The surface covered by this nanobody on rice phosphopantothenate–cysteine ligase 2 (Oryza sativa subsp. japonica) is mostly helical. Small glycine and alanine residues lie among charged ones, flanked by further helical segments and a short stretch of loop.

Target sequence: MAADPTTGGGEAESFFRAAPPLRDQDRVAGDLADFVARHSGSGGGGRLAGVVCVTSGGTTVPLEQRCVRYIDNFSSGQRGAASTEYFLKAGYAVIFIYRRGSKQPYCRFLPEDSFLDLFELGEESDIQVPESHAAVVKTAIRNYRKAIDEGLLLKLPFTTIFEYLQLLQMVGTAMNCLGRQGMFYLAAAVSDFYVPWESMAKHKIESASGPLNMQLNQVPKMLFILRKQWAPSAFCVSFKLETDPDILLQKAEAALRKYGMNVVVANELANYKDVVVMVTSNGRTTVRRPSKEDDVEEQLIDLLVEMHSEHIMQLNQDVHKLT

Starting nanobody: EVQLVESGGGVVQPGGSLRLSCAASGFTFNNWLLYWYRQAAGIERELIASIWHNKTTKYVDSVKGRFTISRDNSENTMYLQMNSLRAEDTGLYYCATPEWKESKWEDVWGQGTLVTVSS

Residues are numbered sequentially along each chain, without an antibody numbering scheme. All structures and effects on binding were computed rather than measured, and each outcome reflects how a structure prediction model rated the interface. Every step was applied to the working design, the best variant so far, and compared with it.

The first step, W52D+S103Y, scored below the starting design. It replaced an aromatic side chain in CDR2 with a small acid and put a large ring in CDR3. Neither version could be placed reliably on the target, so contacts could not explain the drop. The starting sequence remained the working design.

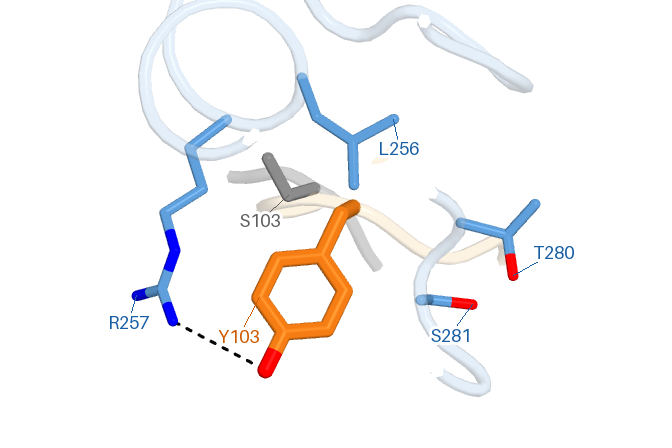
S103Y is shown with the old binder overlaid on the new pose, the old side chain in gray, the new one in orange, and target Leu256, Arg257, Thr280 and Ser281 in blue. Each close-up shows one of several predicted models, with close polar atoms joined by dashes; the text goes by what most predictions agree on, which may be fewer bonds.

With F29W+W52H, the prediction stayed about level. These edits enlarged a ring in CDR1 and substituted a smaller, more polar one in CDR2. The binder's placement was still uncertain, and neither edit was kept.

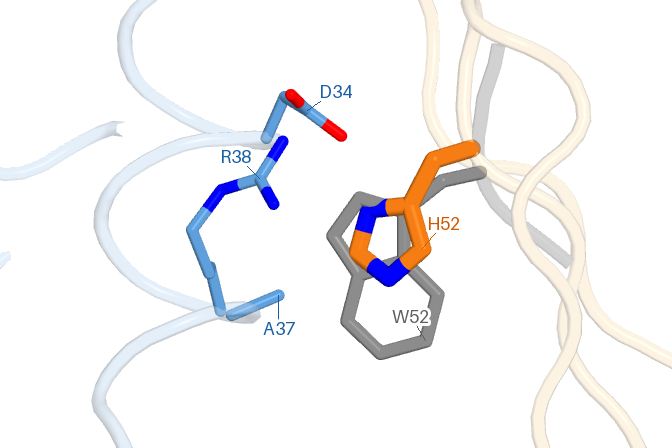
W52H is shown with target Asp34, Ala37 and Arg38.

W52M+W100F+S103Y came out behind. It put a flexible methionine in CDR2 and redistributed aromatic bulk within CDR3, again without a dependable pose. Both losing steps so far had removed binder Trp52 and introduced Tyr103, but neither isolated a cause, and the working design stood.

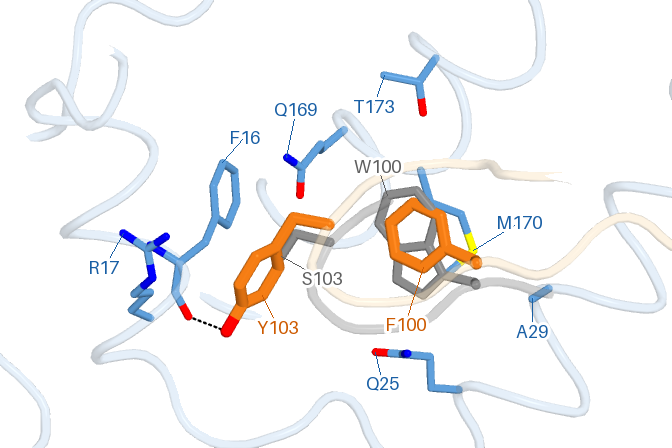
W100F and S103Y are shown with target Phe16, Gln25, Ala29, Gln169 and Met170.

N31R+E99Y+S103H improved the modelled interface and became the working design. The binder now had a pose that could be interpreted. In CDR3, His103 lay against target Phe16 and Gln169, hydrogen bonding to Gln169 and to the Phe16 backbone. Histidine suits such a mixed site because it offers both a flat ring and polar nitrogens. Binder Tyr99, also in CDR3, only grazed target Asp26, and Arg31 in CDR1 made no consistent contact. Adding an arginine and removing a glutamate may nevertheless have helped near the target's aspartates, so the gain belonged to the three edits together.

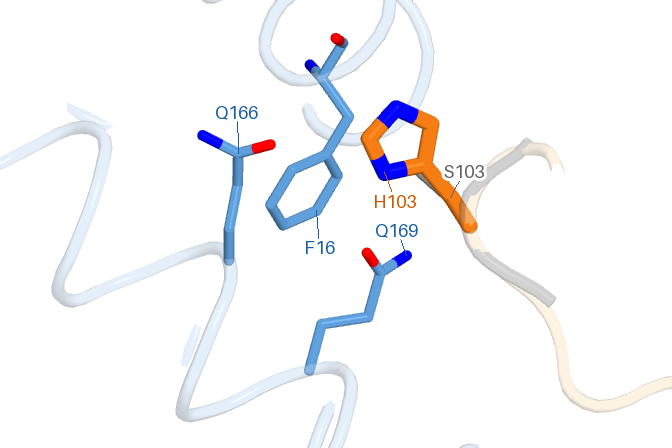
S103H is shown with target Phe16, Gln166 and Gln169.

The next step, R31N+Y99E+H103N, scored far below the working design and was dropped. It restored two starting residues and replaced the ring that had rested on target Phe16 and Gln169 with a small amide. The pose became uncertain again, as might be expected from nearly undoing the previous step.

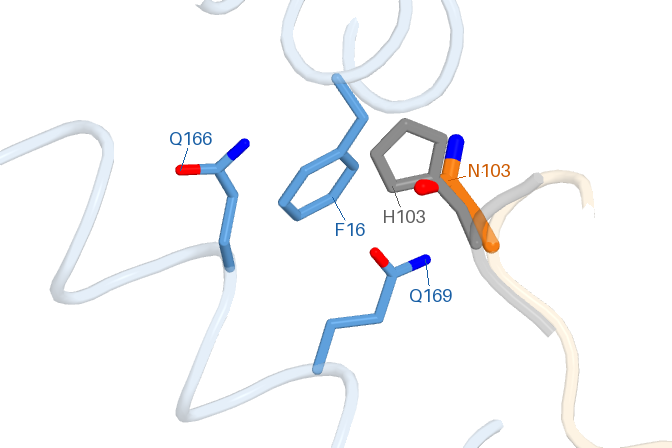
H103N is shown with target Phe16, Gln166 and Gln169.

K58D came out behind in the prediction. Binder Lys58, in CDR2, had only brushed target Arg38, whereas the aspartate formed a salt bridge with it. However, binder Trp52 lost its packing against target Asp34 and Arg38. Binder Trp32 also shifted from target Gly30 to Asp26 and Ala29, while binder Leu33 picked up Gly30. The new charge pair probably did not repay this rearrangement, and Lys58 stayed.

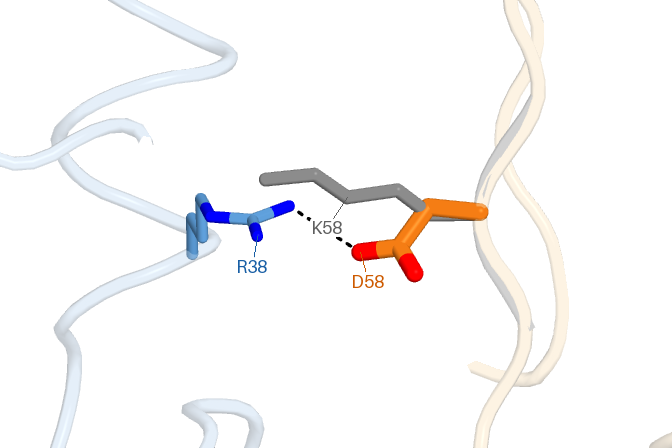
K58D is shown with target Arg38, with the old binder overlaid on the new pose.

Under R31N+P98A+Y99E, the modelled interface deteriorated sharply. Binder Pro98 had packed against target Ala33, and its rigid ring may have helped shape CDR3. The discarded variant had no reliable placement even though it retained His103, and the loss of proline could not be separated from the two reversions.

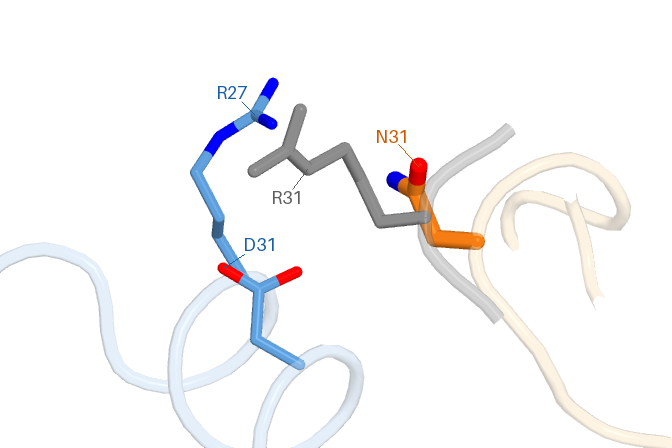
R31N is shown with target Arg27 and Asp31.

R31N+Y99E+W105M also fell far behind and was set aside. In CDR3, Trp105 had spanned target Ala29, Leu32 and Ala33 on one side and Met170, Thr173 and Ala174 on the other, with hydrogen bonds to Thr173 and the Met170 backbone. Methionine lacks both the broad ring and its hydrogen-bond donor, and no trustworthy pose remained. Yet every step containing R31N+Y99E had lost heavily, so that shared pair was also a plausible cause.

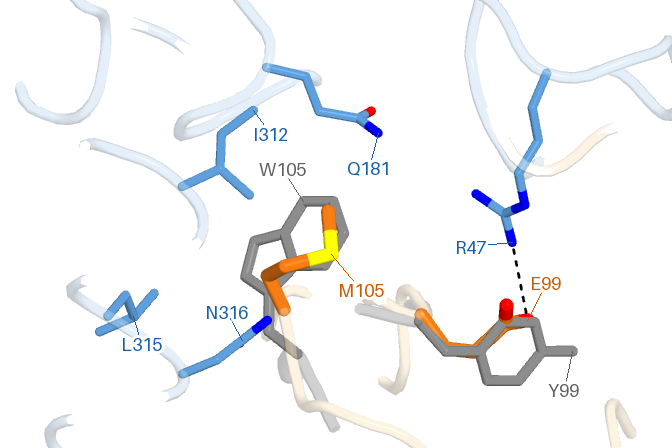
W105M and Y99E are shown with target Arg47, Gln181, Ile312, Leu315 and Asn316, with the old binder overlaid on the new pose.

L33V scored far above the working design and replaced it. In CDR1, Leu33 had packed against target Asp34 and hydrogen bonded to it through the binder backbone. The shorter valine touched both Asp34 and Ala37. Nearby, binder Trp32 gained packing on target Ala29, and the backbone of binder His53 gained a hydrogen bond to Asp34. A compact side chain apparently let CDR1 and CDR2 settle more snugly against the helix.

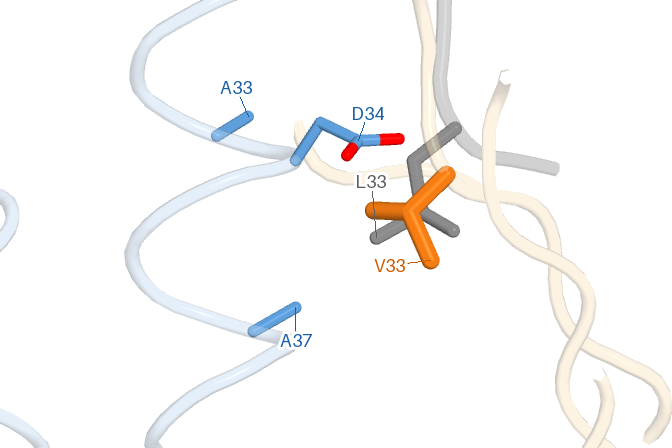
L33V is shown with target Ala33, Asp34 and Ala37.

H103Q left the prediction essentially unchanged. Glutamine kept the packing on target Phe16 but lost the contacts with Gln169. Elsewhere, binder Arg31 reached target Gly30, and binder Leu47 and Trp52 reached Gly43 in the target loop. These gains may have offset the loss, and His103 was retained.

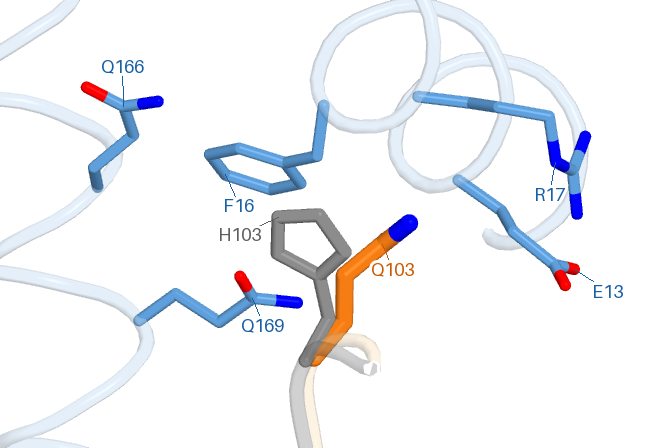
H103Q is shown with target Glu13, Phe16, Arg17, Gln166 and Gln169.

H103I likewise scored about even and was not adopted. Isoleucine packed against target Glu13, Phe16 and Arg17 and kept the backbone hydrogen bond to Gln169, although its side chain could form none. Binder Lys58 added contacts with target Ser42 and Gly43. Histidine, glutamine and isoleucine all touched Phe16, suggesting that covering this ring mattered more than a side-chain hydrogen bond to Gln169.

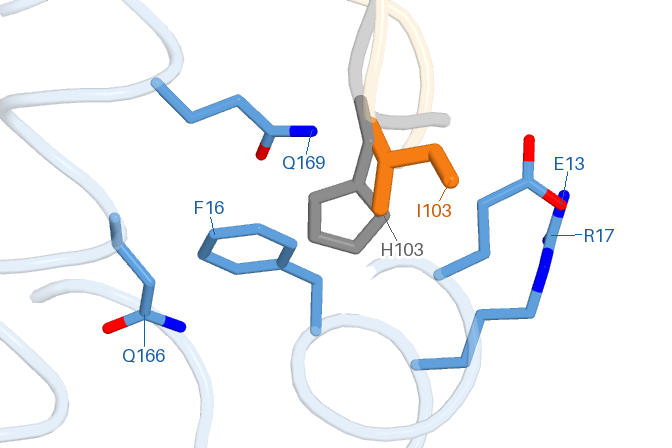
H103I is shown with target Glu13, Phe16, Arg17, Gln166 and Gln169.

With W32Y, the modelled interface improved greatly, and the edit was carried forward. Binder Trp32, in CDR1, had lain across target Ala29, Gly30 and Ala33. Tyrosine gave up Ala33 but still covered Ala29 and Gly30, and it added hydrogen bonds to the side chain and backbone of target Asp26. Binder Arg31 also gained packing on Gly30. The likely advantage was a ring that fitted over small helix residues while offering a hydroxyl to the polar groups beside them.

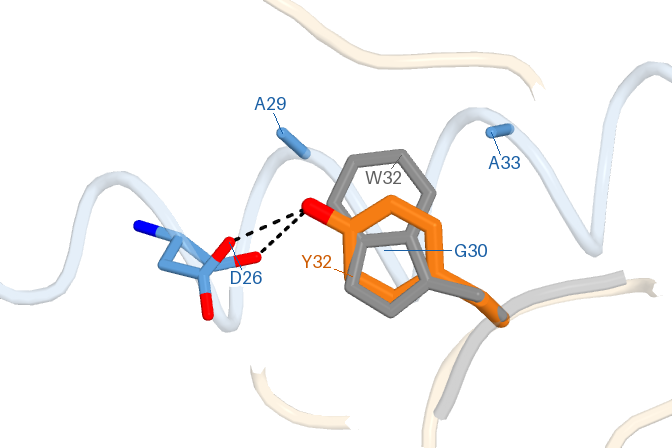
W32Y is shown with target Asp26, Ala29, Gly30 and Ala33.

T56W+W100L+H103F came out far behind and was not kept. Binder Thr56, in CDR2, had scarcely reached target Arg38, whereas Trp100, in CDR3, had packed against target Gln25, Ala29, Gln169 and Met170. The variant could not be placed with confidence. Because position 103 had tolerated other residues, losing the broad Trp100 ring was a reasonable suspect, but added bulk at 56 or phenylalanine at 103 could also have been responsible.

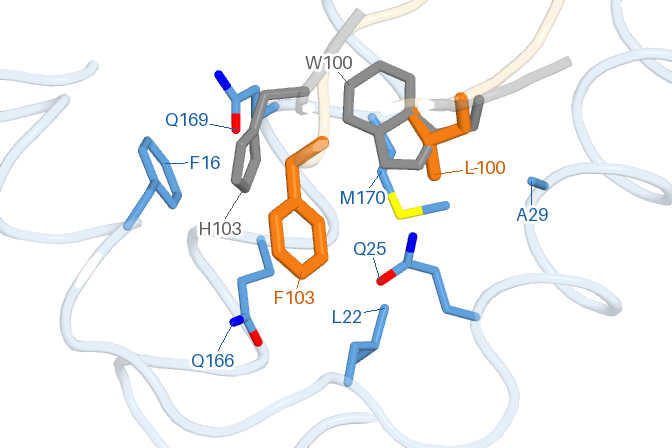
H103F and W100L are shown with target Phe16, Leu22, Gln25, Ala29, Gln169 and Met170.

R31W scored far below the working design, which kept its arginine. Although initially without a stable partner, binder Arg31 by now formed a salt bridge with target Asp31 and packed against Gly30 and Arg27, despite the latter's like charge. Tryptophan packed against target Asp26 and Arg27 but could not supply the salt bridge. Binder Thr28 also lost its hydrogen bonds to Asp26, and binder Tyr32 lost its bond to that residue's backbone. New contacts from binder Val33, His53 and Lys58 apparently did not make up for the disrupted polar network.

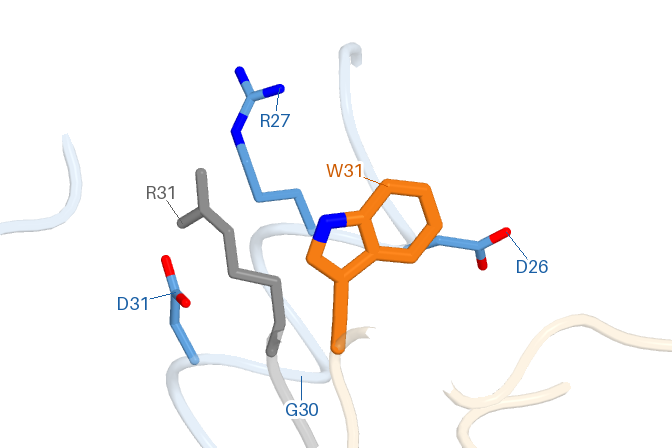
R31W is shown with target Asp26, Arg27, Gly30 and Asp31.

The best design overall carried N31R+W32Y+L33V+E99Y+S103H. It scored far above the start, and its interface was predicted with confidence.

Final nanobody: EVQLVESGGGVVQPGGSLRLSCAASGFTFNRYVLYWYRQAAGIERELIASIWHNKTTKYVDSVKGRFTISRDNSENTMYLQMNSLRAEDTGLYYCATPYWKEHKWEDVWGQGTLVTVSS

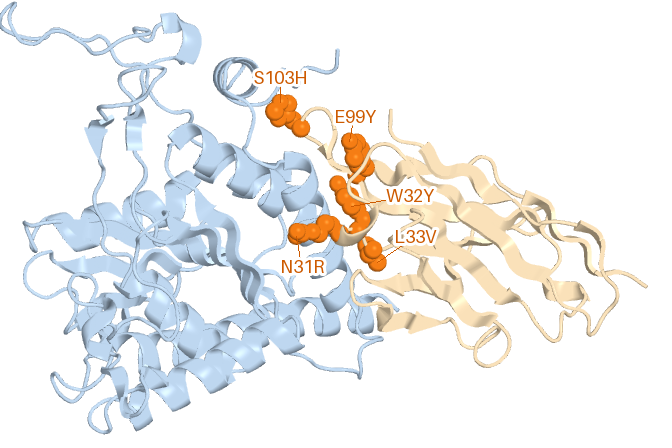
The whole final complex is shown with the target in pale blue, the binder in pale orange, and the side chains that differ from the start as orange spheres.

Taken together, the predictions favored a binder that covered the small residues of the target helix and gave the neighboring aspartates polar partners. In CDR1, this meant arginine at 31 to pair with target Asp31, tyrosine at 32 to cover Ala29 and Gly30 and join binder Thr28 in bonding to Asp26, and a compact valine at 33 against Asp34 and Ala37. Single edits supported the choices at 31, 32 and 33. In CDR2, Trp52 and His53 supplied packing and hydrogen bonds around target Asp34.

In CDR3, the favored design placed Pro98 on target Ala33 and used the large rings of Trp100 and Trp105 to bridge the helical surfaces around target Ala29 and Met170, although these positions were only edited in combinations. Position 103 accepted histidine, glutamine or isoleucine against target Phe16. The predictions argued against tryptophan at 31 or 32, leucine at 33, and an aspartate at 58 whose salt bridge came with lost packing. Less directly, they argued against removing the CDR3 tryptophans or restoring Asn31 and Glu99 together.